Mutating a nanobody against a Chloroflexota DUF59 protein

A tryptophan near the C-terminus, in a glycine-rich stretch, was the most distinctive residue of this site. The target was a DUF59 domain-containing protein from Chloroflexota, possibly just one domain of it, and the binder was a 121-residue nanobody.

Target sequence: MVTTKEEELMESLRVVIDPEIGLNVVELGLIRAIKVNEENDTANLTMILTTPFCPYGPQLIEQVRMVGNKVMSGGVTVEIGAELWDPSMMEEGAGGDWGLF

Starting nanobody: QVQLQESGGGLVQAGGSLRLSCAASRSLSDFNFLNWYRQPPGMQRELVATIFINGATKYADSVKGRFTISRDRARNTVYLQMNSLKPEDTGVYYCNAKLYDRETGRKYDYWGQGTQVTVSS

Backbone model:
Amino acid sequence: MVTTKEEELMESLRVVIDPEIGLNVVELGLIRAIKVNEENDTANLTMILTTPFCPYGPQLIEQVRMVGNKVMSGGVTVEIGAELWDPSMMEEGAGGDWGLF
Amino acid sequence: QVQLQESGGGLVQAGGSLRLSCAASRSLSDFNFLNWYRQPPGMQRELVATIFINGATKYADSVKGRFTISRDRARNTVYLQMNSLKPEDTGVYYCNAKLYDRETGRKYDYWGQGTQVTVSS
């Protein structure tokens, strides 16, 4: 089936590693929403951090934006969501084995 | 170099409890997350519980509500409290520490030697 821009963007973000946990931002469930504008090929991403006021937050946000800009020709904006991170947000099977066991 | 040493295993009757300990040779704050795994007889090693550096915890469905992972940062020790034990909980339990080196991007795994837990009916 045809892969949506949202799906392509989500998969591309798996290269971005949360430096505190050592797992990628997608498997951690840190990407909470993607709103694509097909008209100008842009997206707005809502992300959260594993801890409030994480000192690595600005760098992580910039890495997400840079990867997103490679997928969306019009660029992406990244905003911080209000949700408190919880391990239940992680993908099935994530966490224990670096994604490869 | 990191050394992990498990203790607290043994033989216990079904319905009983055990507490496993894992002493680390360096600060627990150096690790991104710490795990307990187990290997049942004749089966592959499986993840049981995780504690992340921020204190959040995660459990395998088979042990949820019965097992609790915790840590004592002052003693550099991770614990697994195992309650309501069943014969299927029998196996060798391993402590595991995971370190992500932010500068190099390398991932390191450190394993203890394992401690035997046997649950009899």

Structures and outcomes were all computed, so every effect on binding here is a prediction. Numbering runs sequentially along each chain, without an antibody scheme.

That tryptophan was the target's Trp98, and the site also included a loop from Ile17 to Leu23 and a hydrophobic patch of Trp85, Pro87 and Met90. Each step mutated the reference, meaning the best design so far. Mutated residues always belong to the binder, and the residues they touch belong to the target.

The first step put histidine in place of Asn35, a CDR1 residue that only grazed the target's Gly96. This variant was predicted to underperform the reference and was dropped. His35 packed against the target's Leu100, and new contacts appeared elsewhere, including with Leu100 and Phe101 of the target's tail. Those gains did not explain the loss.

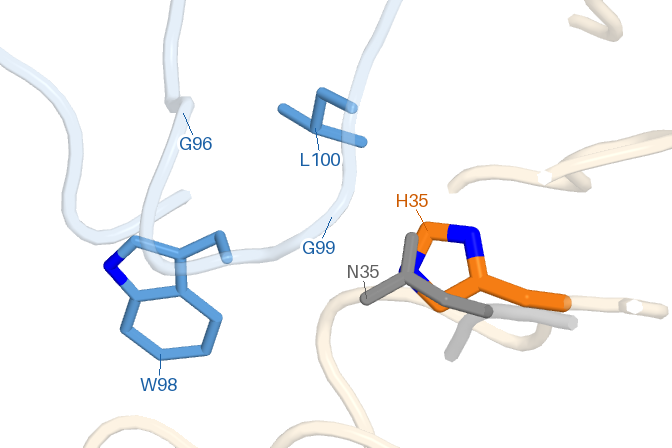
Histidine in place of Asn35 near the target's Gly96, Trp98 and Leu100, with the old side chain gray, the new one orange and target residues blue. Here and below, any dashes link polar atoms that lie close in one sampled model; the description keeps to bonds found in a majority of the models.

The next step combined leucine in place of Phe52, phenylalanine in place of Tyr100 and leucine in place of Arg102. In CDR2, Phe52 had packed against Ile21, Trp85, Pro87 and Met90. In CDR3, Tyr100 had touched Ile17, Gly22 and Trp98, while Arg102 lay against Pro19 and hydrogen-bonded to its backbone and to Tyr56. Predicted binding was far weaker, and no reliable pose emerged. Losing an aromatic ring and the arginine's hydrogen bonds together may have been too much, but no single mutation could be blamed.

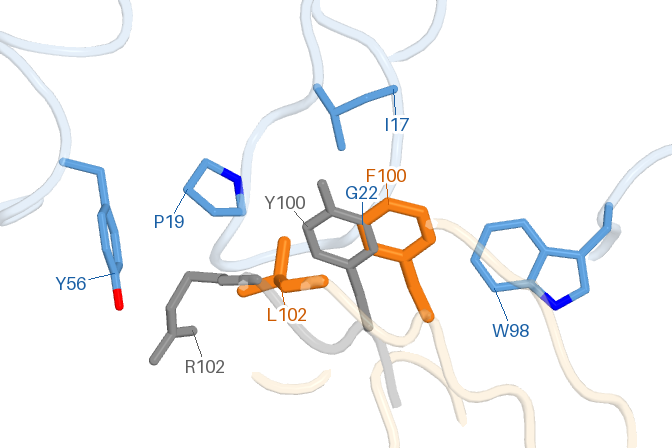
Phenylalanine in place of Tyr100 and leucine in place of Arg102, with the target's Ile17, Pro19, Tyr56 and Trp98.

Then came aspartate in place of Asn54, a CDR2 residue that hydrogen-bonded to the backbone of Thr50 and touched Thr51. This lowered predicted affinity sharply, and the model could not place the binder with confidence. Aspartate has nearly the shape of asparagine, so the likely problem was its negative charge against an already acidic target.

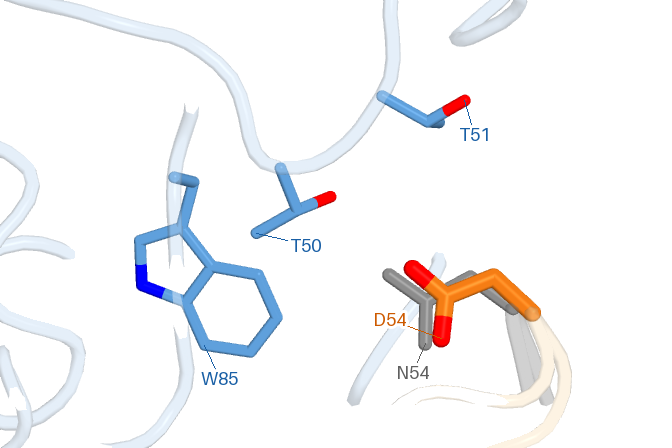
Aspartate in place of Asn54, beside the target's Thr50, Thr51 and Trp85.

Another step used threonine in place of Asn54, arginine in place of Lys107 and leucine in place of Asp109. Asn54 had bonded to Thr50, while in CDR3 Lys107 packed against Trp98 and Asp109 hydrogen-bonded to it. Binding was presumably maintained, and the reference stayed. Thr54 kept only the Thr51 contact, and Leu109 merely brushed the tail. Arg107 stayed on Trp98, adding a salt bridge to Asp97 and a hydrogen bond to the Gly22 backbone. Gains and losses may have cancelled, and the hydrogen bond at position 54 appeared dispensable in this combination.

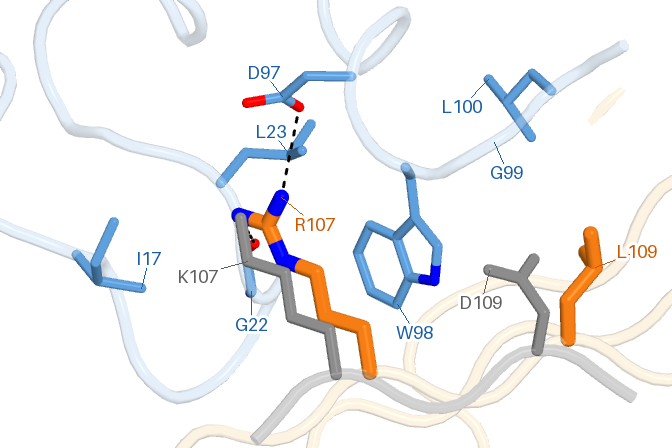
Arginine in place of Lys107 and leucine in place of Asp109, near the target's Gly22, Asp97 and Trp98.

Aspartate in place of Thr57 changed a CDR2 residue that hardly reached Pro87. The variant matched the reference in predicted binding and was not kept. Asp57 was just as peripheral, which was probably why a negative charge was tolerated here.

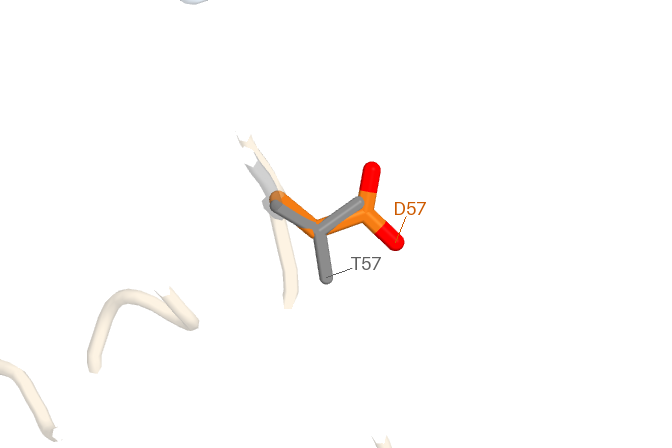
Aspartate in place of Thr57, with no target residue close enough to be drawn.

The following step brought glycine in place of Asn32, valine in place of Ala56 and proline in place of Leu99. Asn32, in CDR1, had hydrogen-bonded to the Glu20 backbone and packed against Ile21. Ala56, in CDR2, rested on Pro87, and Leu99, in CDR3, skimmed Trp98. Modelled binding was about as strong as in the reference, which was retained. Gly32 scarcely touched the loop, Val56 stayed on Pro87 and Pro99 made no stable contact. The pose shifted, and the binder's Phe33 gained Ile21 but, along with Lys98 and Lys107, lost its packing on Trp98. The even result could have hidden opposing effects.

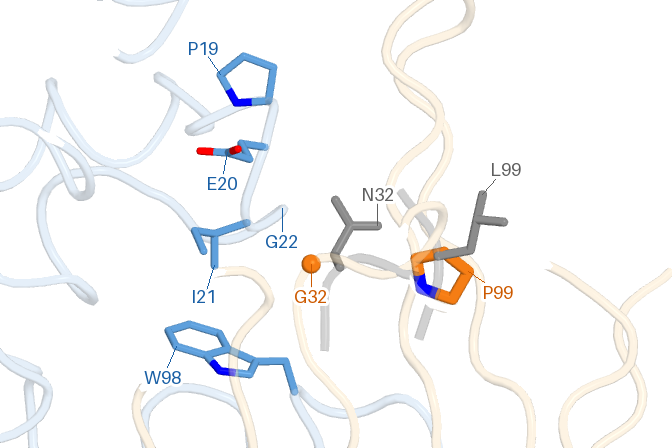
Glycine in place of Asn32 and proline in place of Leu99, with the target's Glu20, Ile21 and Trp98.

Next was histidine in place of Ile53, a CDR2 residue that packed against Glu20. It lowered predicted affinity and was discarded. His53 formed a hydrogen bond to Glu20, but the binder's neighbouring Phe52 lost Ile21, while smaller rearrangements added contacts elsewhere. A hydrogen bond to a glutamate must compete with water, and it may not have repaid the disturbed packing.

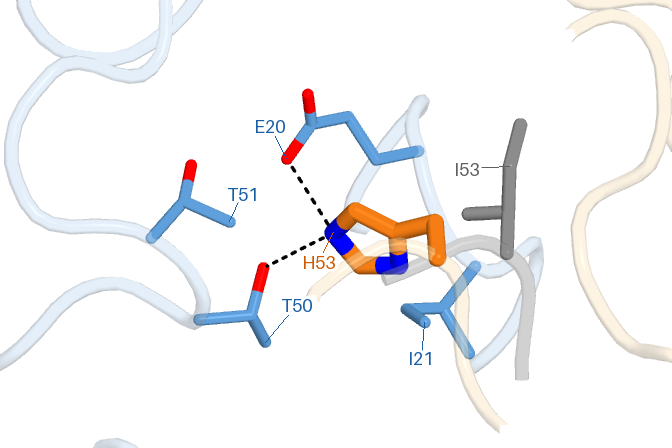
Histidine in place of Ile53, near the target's Glu20, Ile21 and Thr50.

One step introduced tyrosine in place of Asn35, tyrosine in place of Lys58 and phenylalanine in place of Leu99. Lys58, in CDR2, had packed against Pro87, while the other two were at the fringes of Gly96 and Trp98 respectively. Binding was presumably much reduced, with no dependable pose. The added rings may have crowded the interface, which would fit the earlier histidine at position 35, though their effects could not be separated.

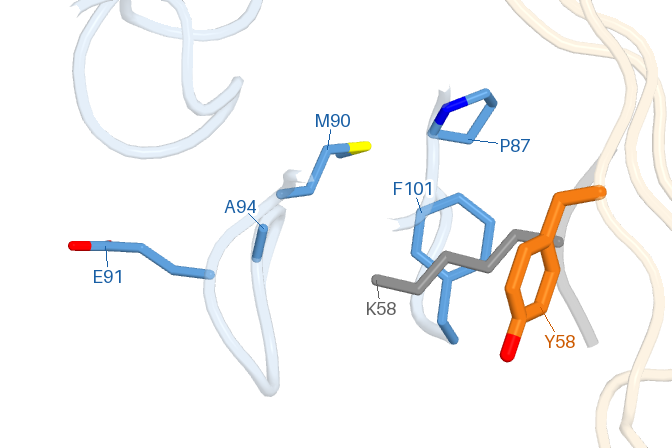
Tyrosine in place of Lys58, near the target's Pro87, Met90 and Glu91.

Glutamate in place of Leu99 altered that marginal neighbour of Trp98 on its own. The variant was predicted to bind on a par with the reference and was not adopted. Glu99 also barely reached Trp98, suggesting that this side chain contributed little to the interface.

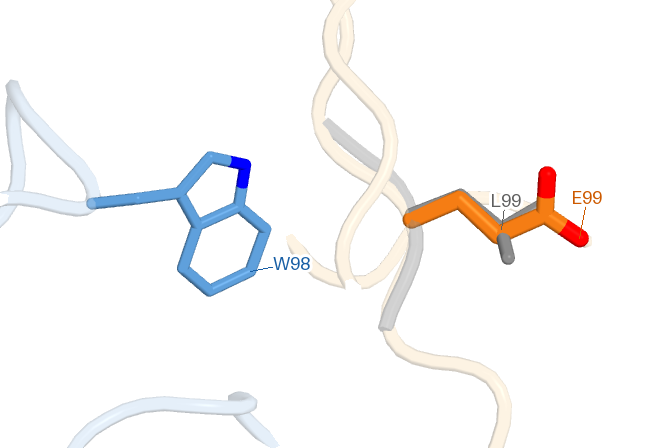
Glutamate in place of Leu99, with the target's Trp98.

Aspartate in place of Asn32 changed the residue bonded to the Glu20 backbone and packed against Ile21. Computed binding was far weaker, and no convincing pose was found. The target's loop carries both Asp18 and Glu20, so another carboxylate was probably repelled.

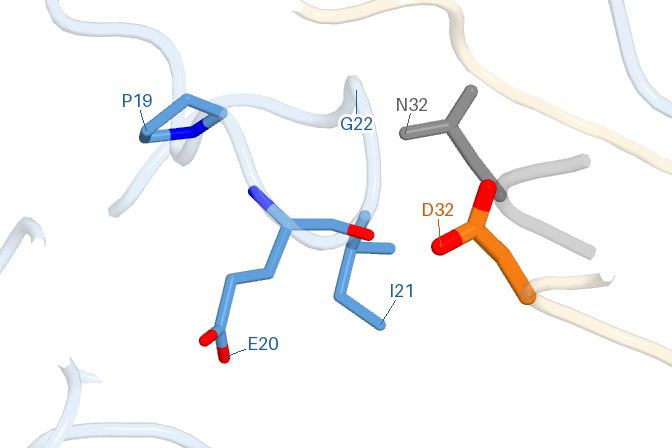
Aspartate in place of Asn32, beside the target's Pro19, Glu20 and Ile21.

The next step put tryptophan in place of Asn32, at the same contact with Glu20 and Ile21. It cut predicted affinity severely and left the pose uncertain. Tryptophan is neutral, so the likelier cause was too little room against the loop.

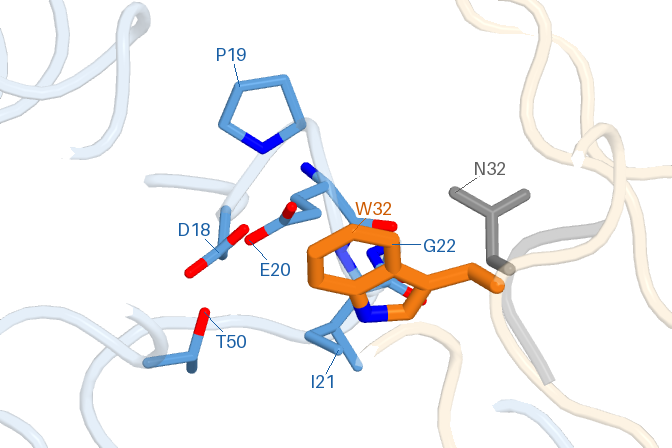
Tryptophan in place of Asn32, laid onto the earlier design's pose, with the target's Asp18 through Gly22 and Thr50.

Glutamine in place of Tyr100 exchanged the ring that touched Ile17, Gly22 and Trp98. Binding was presumably reduced, so the tyrosine stayed. Gln100 kept only Trp98. A broad ring could apparently span the target's loop and tail in a way that a slimmer, flexible side chain could not.

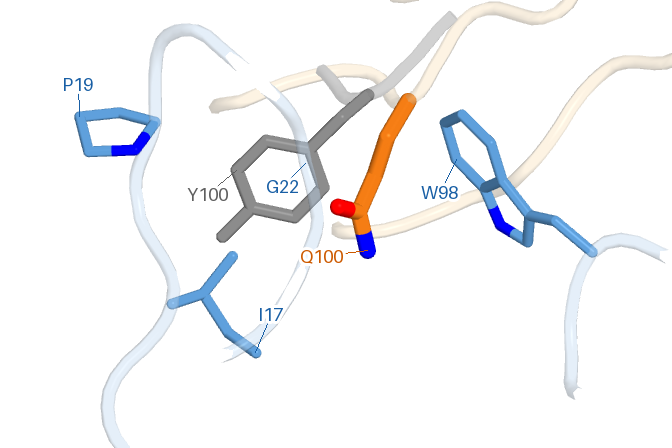
Glutamine in place of Tyr100, among the target's Ile17, Pro19, Gly22 and Trp98.

Then came methionine in place of Phe33, tyrosine in place of Phe52 and glycine in place of Asp109. Phe33, in CDR1, had lain against Gly95, Gly96 and Trp98, Phe52 had covered Ile21 and the hydrophobic patch, and Asp109 had bonded to Trp98. This variant was predicted to outperform the reference and replaced it, carrying all three mutations forward. The pose shifted, and Met33 packed against Leu23 and Trp98. Tyr52 kept Ile21, Pro87 and Met90 but not Trp85, and Gly109 only grazed the tail. Flexible methionine may have fitted better between loop and tail, and losing an acidic group may have helped, but neither was tested alone.

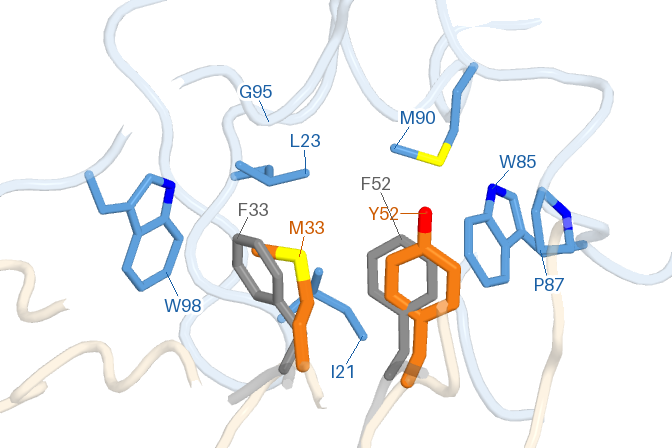
Tyrosine in place of Phe52 and methionine in place of Phe33, with the target's Ile21, Leu23, Trp85, Pro87, Met90 and Trp98.

Aspartate in place of Asn32 was then tried on the new reference, where the asparagine still bonded to Glu20 and touched Ile21. Predicted binding was far weaker, again without a trustworthy pose. The same result in two backgrounds supported the idea that the acidic loop repelled a negative charge here.

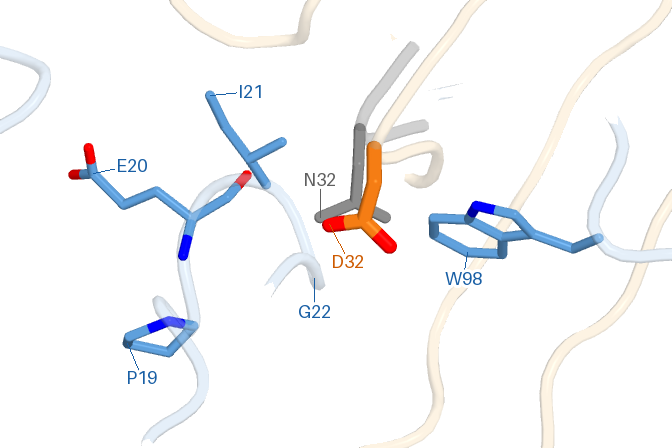
Aspartate in place of Asn32, with the target's Pro19 through Gly22 and Trp98.

Phenylalanine in place of Tyr52 removed the hydroxyl from the ring lying on Ile21, Pro87 and Met90. It raised predicted affinity, and the variant became the reference. Phe52 held those contacts and recovered Trp85, so the patch seemed to prefer a wholly nonpolar ring. The earlier gain had therefore probably come from Met33, Gly109 or both, despite the tyrosine.

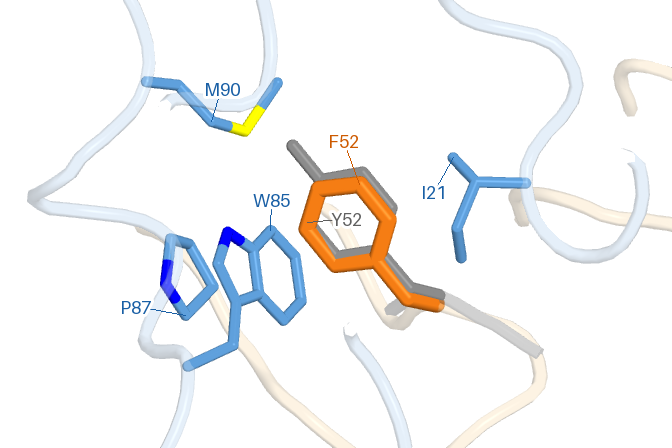
Phenylalanine in place of Tyr52, against the target's Ile21, Trp85, Pro87 and Met90.

Serine in place of Gly109 added a small side chain where the binder just brushed the target's Trp98 and Leu100. Binding was presumably maintained, and the glycine stayed. Ser109 made no lasting contact, so the light touch at this position probably mattered little.

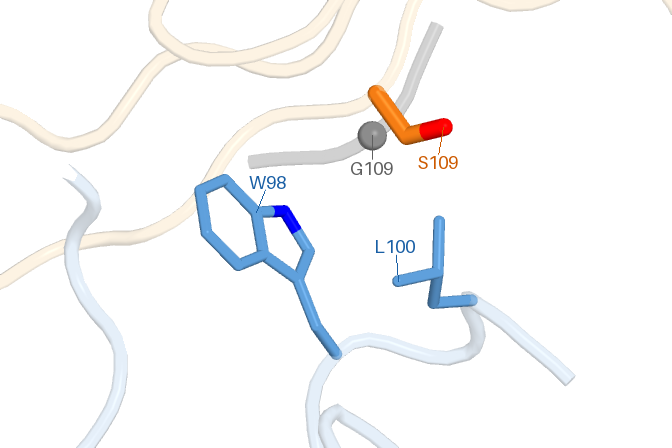
Serine in place of Gly109, near the target's Trp98 and Leu100.

Glycine in place of Asn32, this time by itself, removed the side chain at the contact with Glu20 and Ile21. The variant was predicted to bind better than the reference and took over from it. Gly32 lost the hydrogen bond and hardly touched the loop, but the binder's adjacent Met33 now packed against Ile21. The extra room, or glycine's backbone freedom, may have let CDR1 settle more closely. That fitted the poor result with tryptophan, and glycine's earlier neutral showing had involved other mutations and a different background.

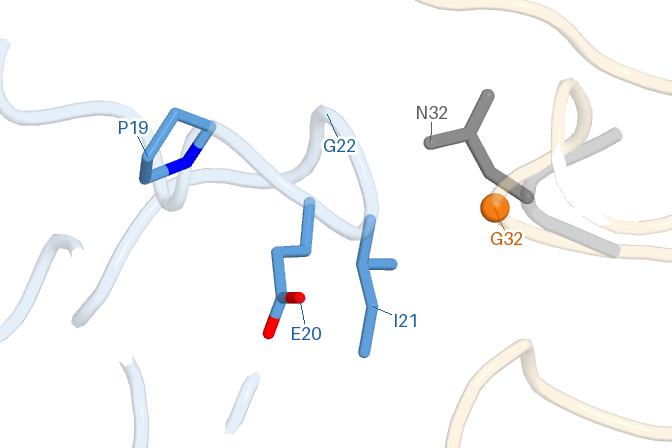
Glycine in place of Asn32, beside the target's Pro19, Glu20, Ile21 and Gly22.

Another step combined leucine in place of Phe52, phenylalanine in place of Tyr100 and tyrosine in place of Gly109. Phe52 had covered Ile21 and the patch, Tyr100 had touched Ile17, Pro19, Gly22 and Trp98, and Gly109 had skimmed Trp98 and Phe101. Modelled binding was much weaker, so the reference stood. Leu52 lost Pro87 and Met90, and the binder's Phe100 lost Trp98. Tyr109 packed against Trp98 and Gly99, and other new contacts formed, but the binder's Met33 came away from Ile21 and Trp98, and Lys58 from Pro87. The eroded hydrophobic packing was a plausible cause, though it could not be assigned to one mutation.

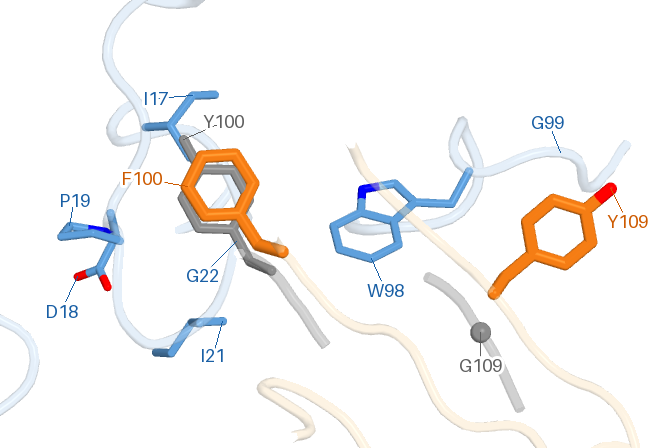
Phenylalanine in place of Tyr100 and tyrosine in place of Gly109, with the target's Ile17, Pro19, Gly22, Trp98 and Gly99.

The next step used phenylalanine in place of Met33, tryptophan in place of Phe52 and isoleucine in place of Gly109. Met33 had packed against Ile21, Leu23 and Trp98, Phe52 against Ile21 and the patch, and Gly109 lightly against the tail. This lowered predicted affinity greatly and was not kept. Phe33 missed Leu23, Trp52 touched the same residues as its predecessor, and Ile109 packed against Trp98. Such modest contact changes hardly explained so large a drop, although the combined bulk may have strained the fit.

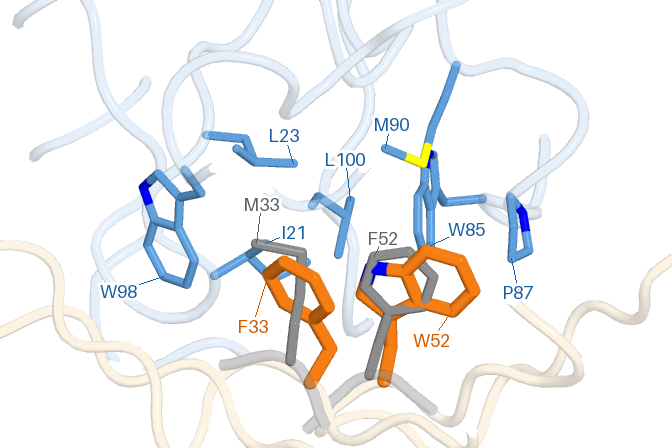
Tryptophan in place of Phe52 and phenylalanine in place of Met33, with the target's Ile21, Leu23, Trp85, Pro87, Met90 and Trp98.

The best design overall carried glycine in place of Asn32, methionine in place of Phe33 and glycine in place of Asp109. It was predicted to bind far better than the starting nanobody, with a confidently modelled interface.

Final nanobody: QVQLQESGGGLVQAGGSLRLSCAASRSLSDFGMLNWYRQPPGMQRELVATIFINGATKYADSVKGRFTISRDRARNTVYLQMNSLKPEDTGVYYCNAKLYDRETGRKYGYWGQGTQVTVSS

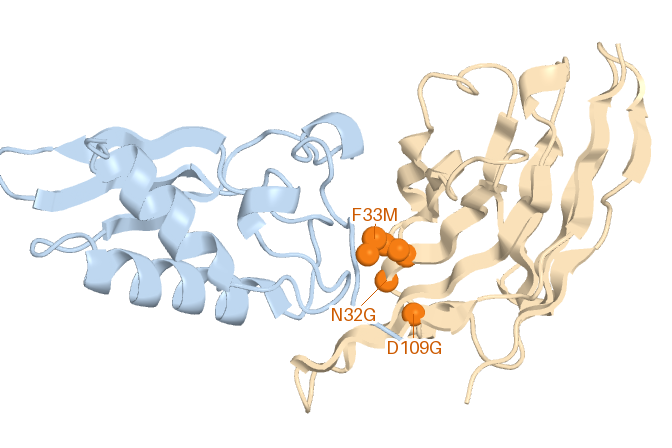
The final complex, with the target pale blue, the binder pale orange and side chains that differ from the start as orange spheres.

Taken together, the predictions favored a binder that gripped the target's Ile17 to Leu23 loop, its hydrophobic patch and Trp98 at once. That meant phenylalanine at binder position 52 for the patch, tyrosine at 100 to span loop and tail, and isoleucine at 53 against Glu20. Methionine at 33 reached Ile21, Leu23 and Trp98, with glycine at 32 apparently making room. In the final model, the binder's Arg102, Asn54 and Lys107 hydrogen-bonded to the target's backbone, while Lys98, Lys107 and the backbone of Tyr108 met Trp98. A small neutral residue suited position 109, and positions 57 and 99 tolerated acidic ones.

The predictions disfavored negative charge at binder positions 32 and 54, bulk at 32, histidine at 35 or 53, a hydroxyl on the ring at 52 and glutamine at 100. They also argued against enlarging several interface residues at once, or giving up hydrophobic packing for an extra hydrogen bond.